Changing an antibody's interface with a HigA antitoxin

The target was a bacterial antidote protein of the HigA family, the antitoxin half of a toxin–antitoxin module.

Target sequence: MAKLLKNPHPGEILQEEFLEPLGLSQNALAQAIGVPANRINEIIRGRRGITADTDLRLARFFALSEGYWLRLQNVYDMMEARREVGKAIGKIKPFSASGSAADPPSAPAGRRLYA

Starting antibody Fv: VH: EVQLQQSGAELVKPGASVKLSCTASGFILAKYPLHWVKQRPEQGLEWIGRIYPVVSEIKYDPKFQGKATITADTSSNTAYLQLSSLTSEDTAVYYCARIIKSYYWGQGTTLTVSS VL: DIVLTQSQKFMSTSVGDRVSVTCKASQNIGNRLAWYQQKPGQSPKALIYSASNRQSGVPDRFTGSGSGTDFTLTISNVQSEDLAEYFCQQKSLTSVTFGGGTKLEIK

A model of the two together, with the target as the first chain:
């Protein structure tokens, strides 16, 4: 049985790539972007997802592209969901319009490592 | 086990271009920043730049702006470093790396630029 | 632009000795400094992160200290396998820089 790859929550990236290297506390970040400290703490601990509101605040503060954090959250959520419900998804038959130009099943927005 | 496997040694002529590759196994490349580093015996280690693959956001050290192009293909879990207008100054070992708490470095690719 | 200076390029020591490799930052970087070991023909190996925290699997004889601008990697009870070059490194949002390296020779 192949081992499952670690699926890091965006909070792990925020802590290890941003806060730790910059010497920023969770409280200092929360104050700087105008959110409750508990929101940052829960994101870091992997208990809260990153919303569009939080993405815009973090992107502004860290001078990153808007949507960076949402994309990390999306990848996390998709991978978790596939691990939870993959069997049930496999039982769903794709829509097919007999002999018509039906749209092909949508590929995930990401690459095949998101599958 | 996390690994970064780099492409093989290259011998190229001045003025040419080369594209080096770095393939991740054991982790999802898209979720982590990936760095490129140049090493020459007399110059030590020089940071070239990094990419956040999930949004293709790239930062270069000014010394490498215009010389280096960093890309990634998240579907193949592979990052690339292209070097253009090669000179003898580009002769070096090139590393890809995750430069975070759990540091992972590729084995290096030797590039030799010679007439 | 943060410059890391390792003032000694070469150091010579003997098995069992204690040696200190220094790194000076051009500005205050808090504890945001790492130490690497590189043996000939090998990739760099991380020893210390955040100035004083040992990476998993690194022997206790390697210790990091300092903050702000002055940092030290101390190797106590030097072993023959410690023959290597040692680099300091800092990382910020905008750049990563390395010290020039210190080659440790074992007599």
């Amino acid at each position: 049985m192949a081992k499952l790859l670690k699926n890091p929550h965006p909070g792990e990236i925020l802590q290890e790539e941003f806060l730790e290297p910059l010497g920023l506390s969770q409280n200092a970040l929360a104050q700087a972007i105008g959110v409750p400290a508990n929101r940052i703490n829960e994101i870091i601990r992997g208990r809260r997802g990153i919303t569009a509101d939080t993405d815009l605040r973090l992107a502004r503060f860290f001078a990153l592209s808007e949507g960076y954090w949402l994309r990390l959250q999306n990848v996390y959520d998709m991978m978790e969901a596939r691990r939870e419900v993959g069997k049930a998804i496999g039982k769903i038959k794709p829509f097919s319009a007999s002999g018509s130009a039906a749209d092909p099943p949508s590929a995930p927005a990401g690459r095949r490592l998101y599958a | 086990e996390v690994q970064l496997q780099q492409s093989g040694a290259e011998l190229v002529k001045p003025g040419a271009s080369v594209k080096l590759s770095c393939t991740a196994s054991g982790f999802i490349l898209a979720k982590y920043p990936l760095h490129w580093v140049k090493q020459r015996p007399e110059q030590g280690l020089e940071w070239i730049g990094r990419i956040y693959p999930v949004v293709s956001e790239i930062k270069y050290d000014p010394k490498f702006q215009g010389k280096a192009t960093i890309t990634a293909d998240t579907s193949s879990n592979t990052a690339y470093l292209q070097l253009s207008s090669l000179t003898s100054e580009d002769t070096a070992v090139y590393y890809c790396a995750r430069i975070i708490k759990s540091y992972y470095w590729g084995q290096g690719t030797t590039l030799t630029v010679s007439s | 632009d943060i410059v890391l200076t390792q003032s000694q390029k070469f150091m010579s020591t003997s098995v069992g000795d204690r040696v200190s490799v220094t790194c000076k930052a051009s500005q205050n970087i808090g504890n945001r400094l790492a130490w690497y070991q590189q043996k000939p023909g090998q990739s760099p190996k991380a020893l210390i992160y955040s100035a004083s925290n040992r990476q998993s699997g690194v022997p206790d004889r390697f210790t990091g200290s300092g903050s702000g601008t002055d940092f030290t990697l101390t190797i106590s009870n030097v072993q023959s396998e410690d023959l290597a070059e040692y680099f300091c490194q800092q990382k910020s949002l905008t750049s990563v820089t390395f010290g020039g390296g210190t080659k440790l020779e074992i007599k």

The site was largely helical. One stretch presented I13, F18, P21 and L22 among the acidic E16, E17 and E20, and another presented Y68, R71, L72 and V75. Around them lay F62 and loop residues including L5, N7, P8, L64 and S65.

Antibody residues carry H: or L: for the heavy or light chain, numbered sequentially along each, and unprefixed residues belong to the target. All structures and binding effects here were computed, not measured.

1. With F to Y at position H:27 and V to I at position H:55, predicted binding stayed about level. Either ring at H:27 only grazed L5, and isoleucine lay against Y68 and R71 as valine had. These conservative swaps found no new partners, and the starting design remained the running best.

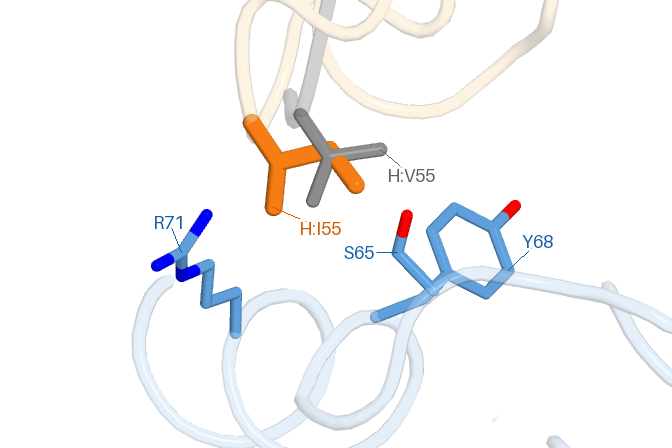
V to I at position H:55 near S65, Y68 and R71, with the old side chain in gray, the new in orange and target residues in blue. In every panel, a dashed line is a polar contact in that particular model; a bond that most other predictions lack is treated as absent in the text.

2. For Y to M at position H:52 with E to K at position H:57, the computed verdict was an impaired binder. H:Y52 had rested on F18, L64 and Y68, while H:E57 touched L64 and hydrogen-bonded to S65, including its backbone. Lysine cannot accept hydrogen bonds as glutamate does, but the variant could not be placed reliably, and neither change could be blamed alone.

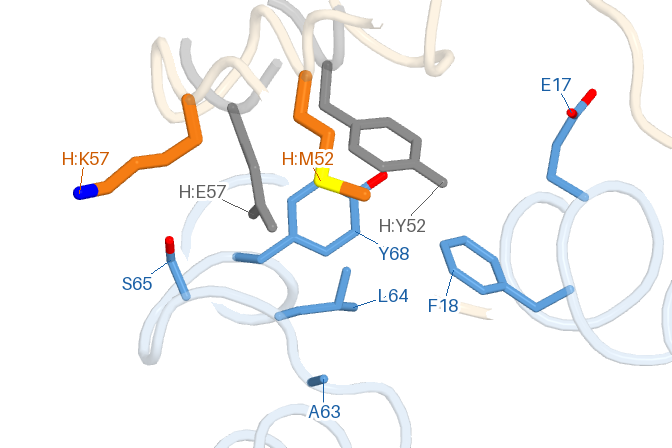
Y to M at position H:52 and E to K at position H:57, near F18, L64, S65 and Y68.

3. Against the running best, V to K at position H:54 was predicted to be a far weaker binder. Valine had nestled against Y68 and R71, and no dependable binding mode emerged without it. A long, positive side chain probably suited neither that close packing nor the neighbouring arginine.

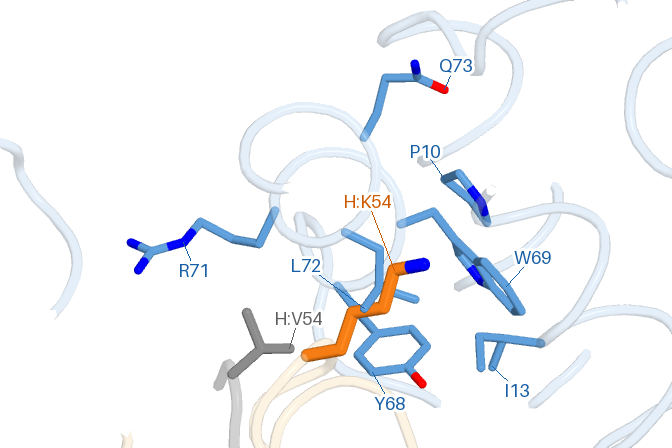
K in place of V at position H:54, laid onto the earlier design's pose near Y68, R71 and L72.

4. Given Y to E at position H:32 and L to S at position L:93, the modelled hold loosened greatly. The tyrosine had covered P8 and I13, and the leucine L22 and F62. The variant's placement was uncertain, but exchanging two hydrophobic contacts for polar groups plausibly cost packing on both chains.

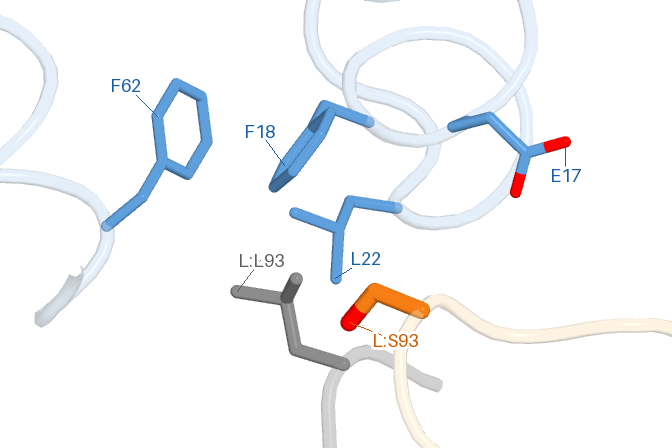
L to S at position L:93, with E17, F18, L22 and F62.

5. On its own, Y to K at position H:52 seemed to hurt predicted binding badly. The ring that had met F18, L64 and Y68 was gone, and the model settled on no clear arrangement. That nonpolar patch would presumably offer little compensation for burying a charge.

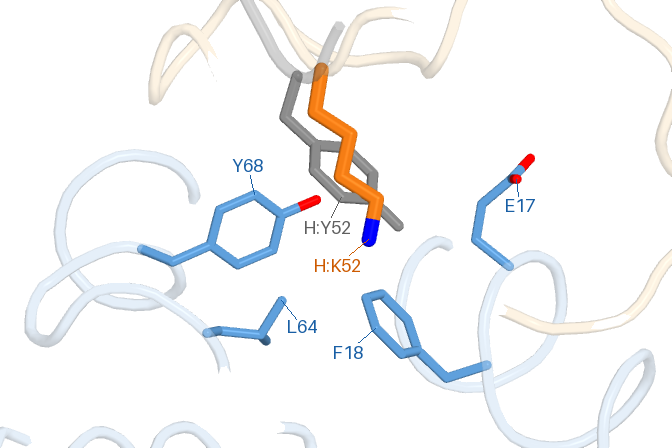
Y to K at position H:52, beside F18, L64 and Y68.

6. Changing S to M at position L:50 made no real difference to computed binding. Serine had brushed E20, and methionine extended to P21 and G23 as well, but just as lightly. The extra reach never became firm packing, and the change was not kept.

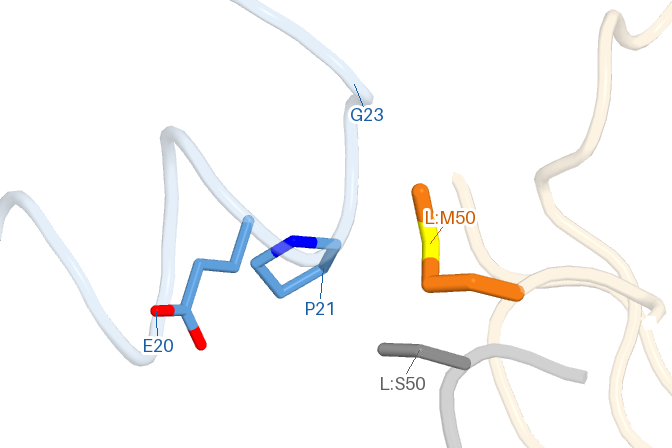
S to M at position L:50, near E20, P21 and G23.

7. With K to E at position L:91, predicted binding held roughly steady. Lysine had made glancing contact with E17 and P21, and glutamate did the same with P21 and L22. Tolerance of a charge reversal suggested that the lysine gained little from the acidic E17. The running best was unchanged.

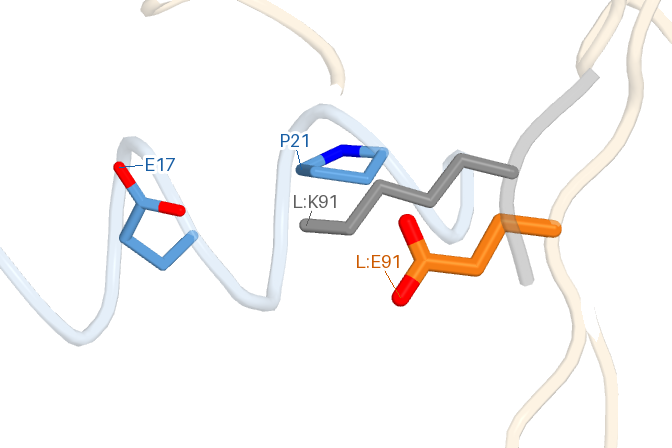
K to E at position L:91, near E17 and P21.

8. For L to S at position L:93 alone, the model's verdict was a poorer binder. Serine seemed too small and polar to replace leucine against L22 and F62, though the variant's geometry was unresolved. The drop was smaller than in round 4, implying that the glutamate at H:32 had added harm of its own.

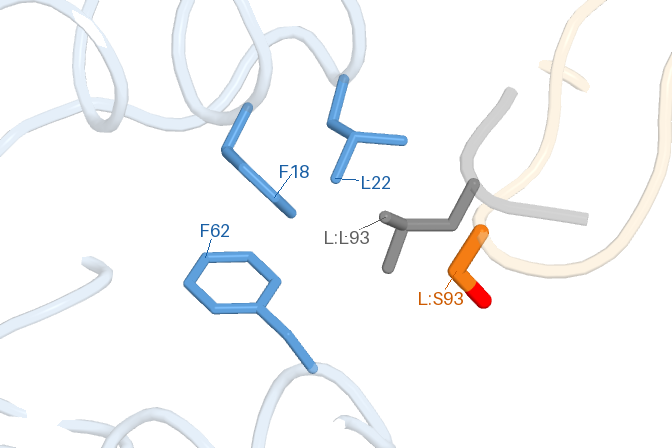
L to S at position L:93, facing F18, L22 and F62.

9. Compared with the running best, R to A at position L:32 with K to N at position L:91 was predicted to bind more strongly. Alanine kept arginine's contact with L22, and asparagine settled against P21, which lysine had only skimmed. H:K31 lost its hydrogen bond to the P8 backbone. Shorter, uncharged side chains may have fitted this nonpolar ridge better, although their contributions could not be separated. Both were carried forward.

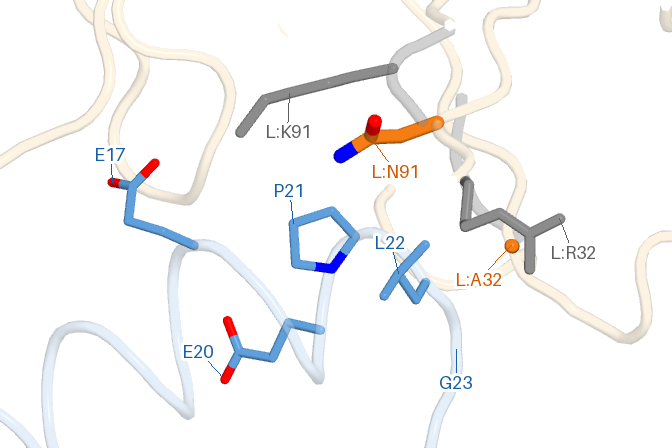
R to A at position L:32 and K to N at position L:91, around E17, P21 and L22.

10. Once A to N at position L:32 was introduced, the modelled grip slackened. Where alanine had sat against L22, asparagine barely reached P21 and L22, and L:N91 lost its packing on P21. The larger, polar amide probably disturbed the local fit, so alanine stayed.

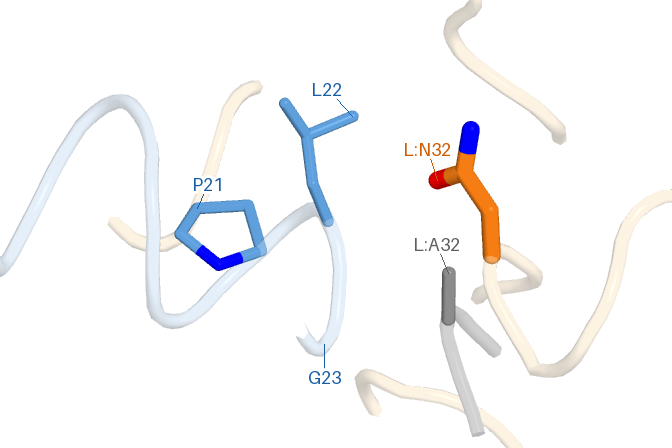
A to N at position L:32, near P21, L22 and G23.

11. In the calculation, K to R at position H:31 appeared to help binding. Arginine preserved lysine's hydrogen bond to N7 and its packing on P8 and V75, and added a hydrogen bond to the V75 backbone. Its broad guanidinium group could evidently bridge loop and helix, a likely source of the gain. Although L:N91 no longer packed on P21, this became the running best.

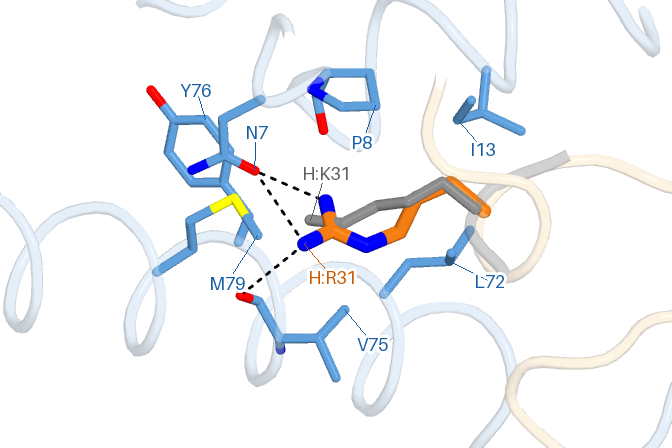
K to R at position H:31, among N7, P8, L72 and V75.

12. Changing Y to L at position H:32 gave a much worse predicted binder. Tyrosine had spanned P8, I13 and E17, whereas leucine kept I13 and E17 but missed P8. Aromatic rings pack well against proline, and together with round 4 this suggested that the position needed the ring's size and shape, beyond mere hydrophobicity.

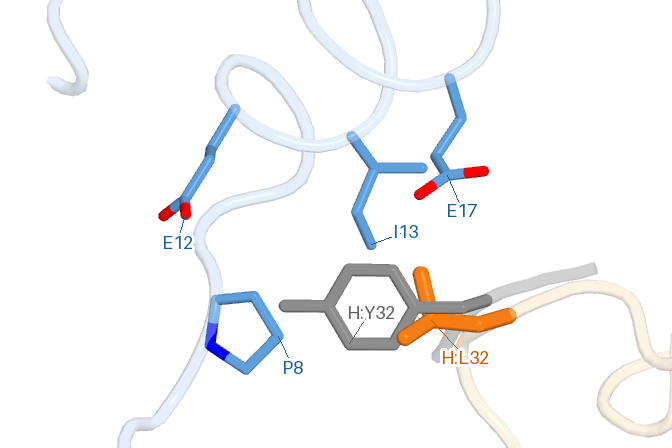
Y to L at position H:32, with P8, I13 and E17.

13. With F to I at position H:27 and Y to F at position H:52, computed binding was essentially level. H:27 still only grazed L5, and phenylalanine retained F18, L64 and Y68, suggesting that the tyrosine hydroxyl was dispensable. A salt bridge appeared between H:R98 and E16 without a net benefit, and neither change was kept.

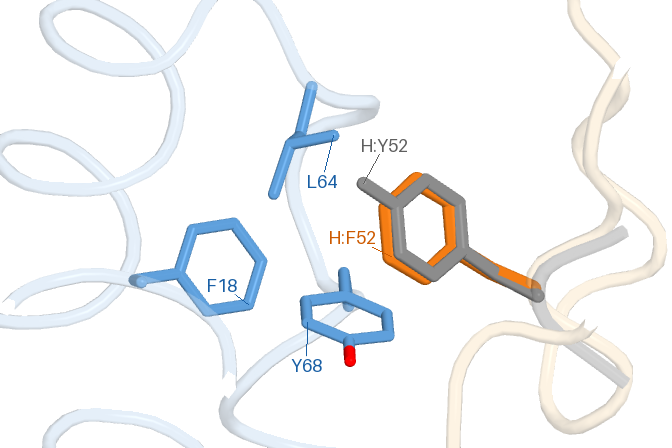
Y to F at position H:52, against F18, L64 and Y68.

14. For G to Y at position H:26, the predicted verdict was an equivalent binder. Despite its bulk, tyrosine touched L5 as faintly as glycine had. This end of the loop seemed to lie at the rim of the interface, and glycine was retained.

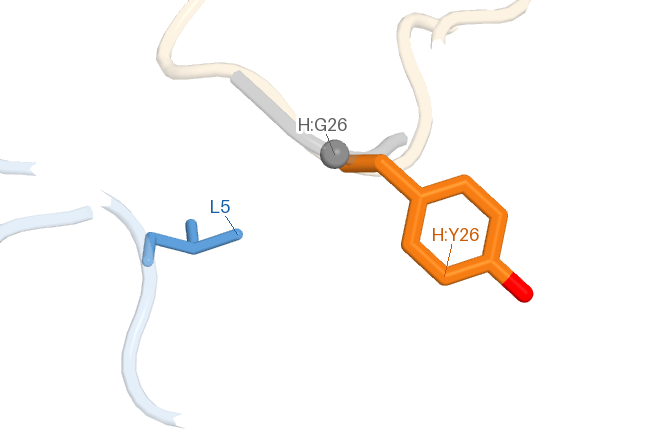
G to Y at position H:26, near L5.

15. Next to the running best, R to M at position H:31 with L to Q at position L:93 was modelled as the weaker binder. Methionine kept P8 and V75 and added L72 and M79, but gave up the hydrogen bonds to N7 and V75. Glutamine kept F62 and hydrogen-bonded to the F61 backbone, but lost F18 and L22. Either trade could have been responsible.

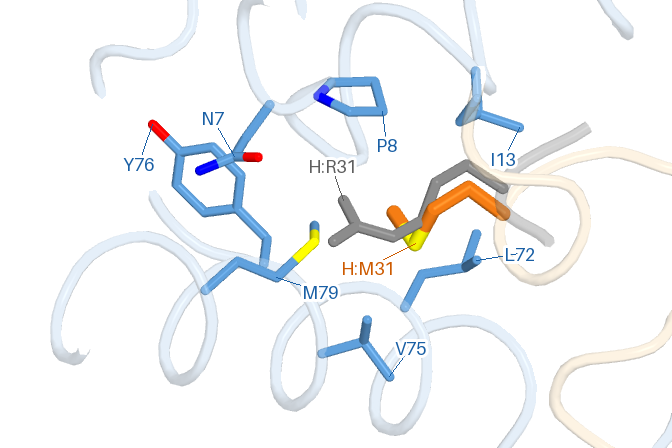
R to M at position H:31, among N7, P8, L72, V75 and M79.

16. Given Y to L at position H:52, the predicted hold tightened. Leucine packed only on Y68, whereas tyrosine had also reached F18 and L64, so the contacts did not explain the gain. A compact, branched hydrophobe may have let the loop seat better than a ring or a long, flexible chain did. The change joined the running best.

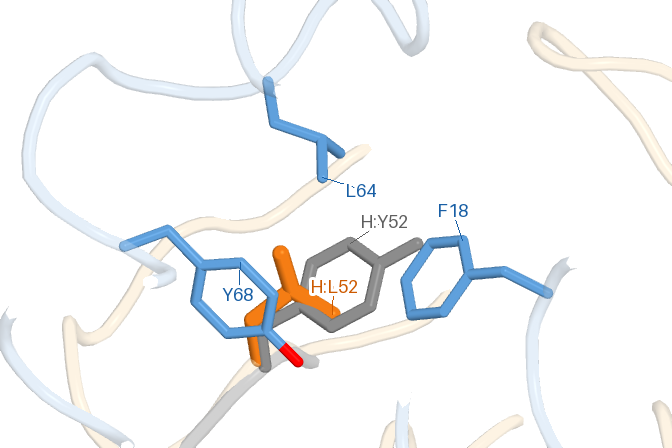
Y to L at position H:52, near F18, L64 and Y68.

17. Together, R to F at position H:98 and A to L at position L:32 seemed to hurt computed binding. H:R98 had formed a salt bridge with E17, while phenylalanine found no stable partner. Leucine touched L22 as alanine had. Elsewhere, H:V54 lost V75 and L:S50 lost its hydrogen bond to the E20 backbone. The missing charge pair or crowding at L:32 could have been the cause, and both changes were dropped.

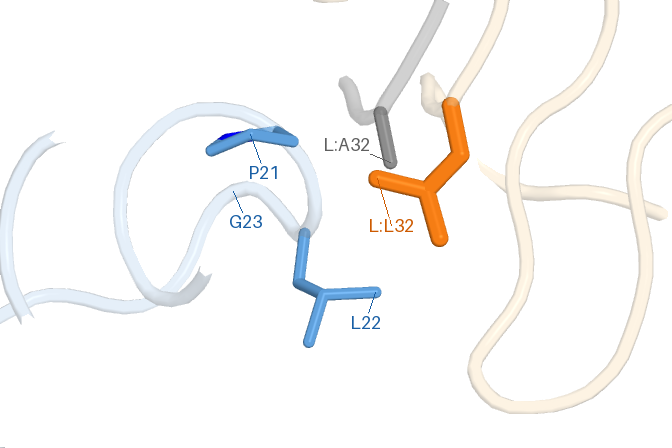
A to L at position L:32, near P21, L22 and G23.

The best design overall came from round 16 and carried H:R31, H:L52, L:A32 and L:N91. It was predicted to bind far better than the start, with a confidently modelled interface.

Final sequence: VH: EVQLQQSGAELVKPGASVKLSCTASGFILARYPLHWVKQRPEQGLEWIGRILPVVSEIKYDPKFQGKATITADTSSNTAYLQLSSLTSEDTAVYYCARIIKSYYWGQGTTLTVSS VL: DIVLTQSQKFMSTSVGDRVSVTCKASQNIGNALAWYQQKPGQSPKALIYSASNRQSGVPDRFTGSGSGTDFTLTISNVQSEDLAEYFCQQNSLTSVTFGGGTKLEIK

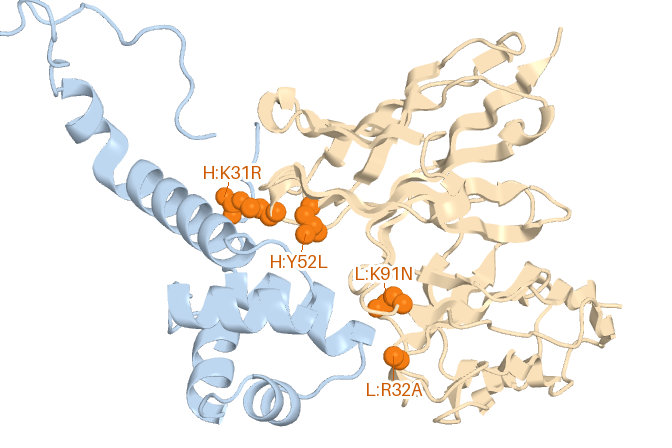
The whole final complex, with the target in pale blue, the binder in pale orange and side chains that differ from the start as orange spheres.

For this target, the predictions favored well-fitted hydrophobes with a few polar anchors. The heavy chain did best with arginine at H:31 linking N7 to V75, tyrosine at H:32 over P8 and I13, leucine at H:52 against Y68, and valine at H:54 against Y68 and R71. H:E57 on S65 and H:R98 on E17 looked worth keeping, though neither was changed alone. On the light chain, the predictions favored leucine at L:93 against L22 and F62, and a small alanine at L:32 against L22, paired with asparagine at L:91.

They argued against lysine at H:52 or H:54, loss of the ring at H:32, and polar replacements at L:93 or for the alanine at L:32. The changes tried at H:26, H:27, H:55 and L:50 offered no predicted gain.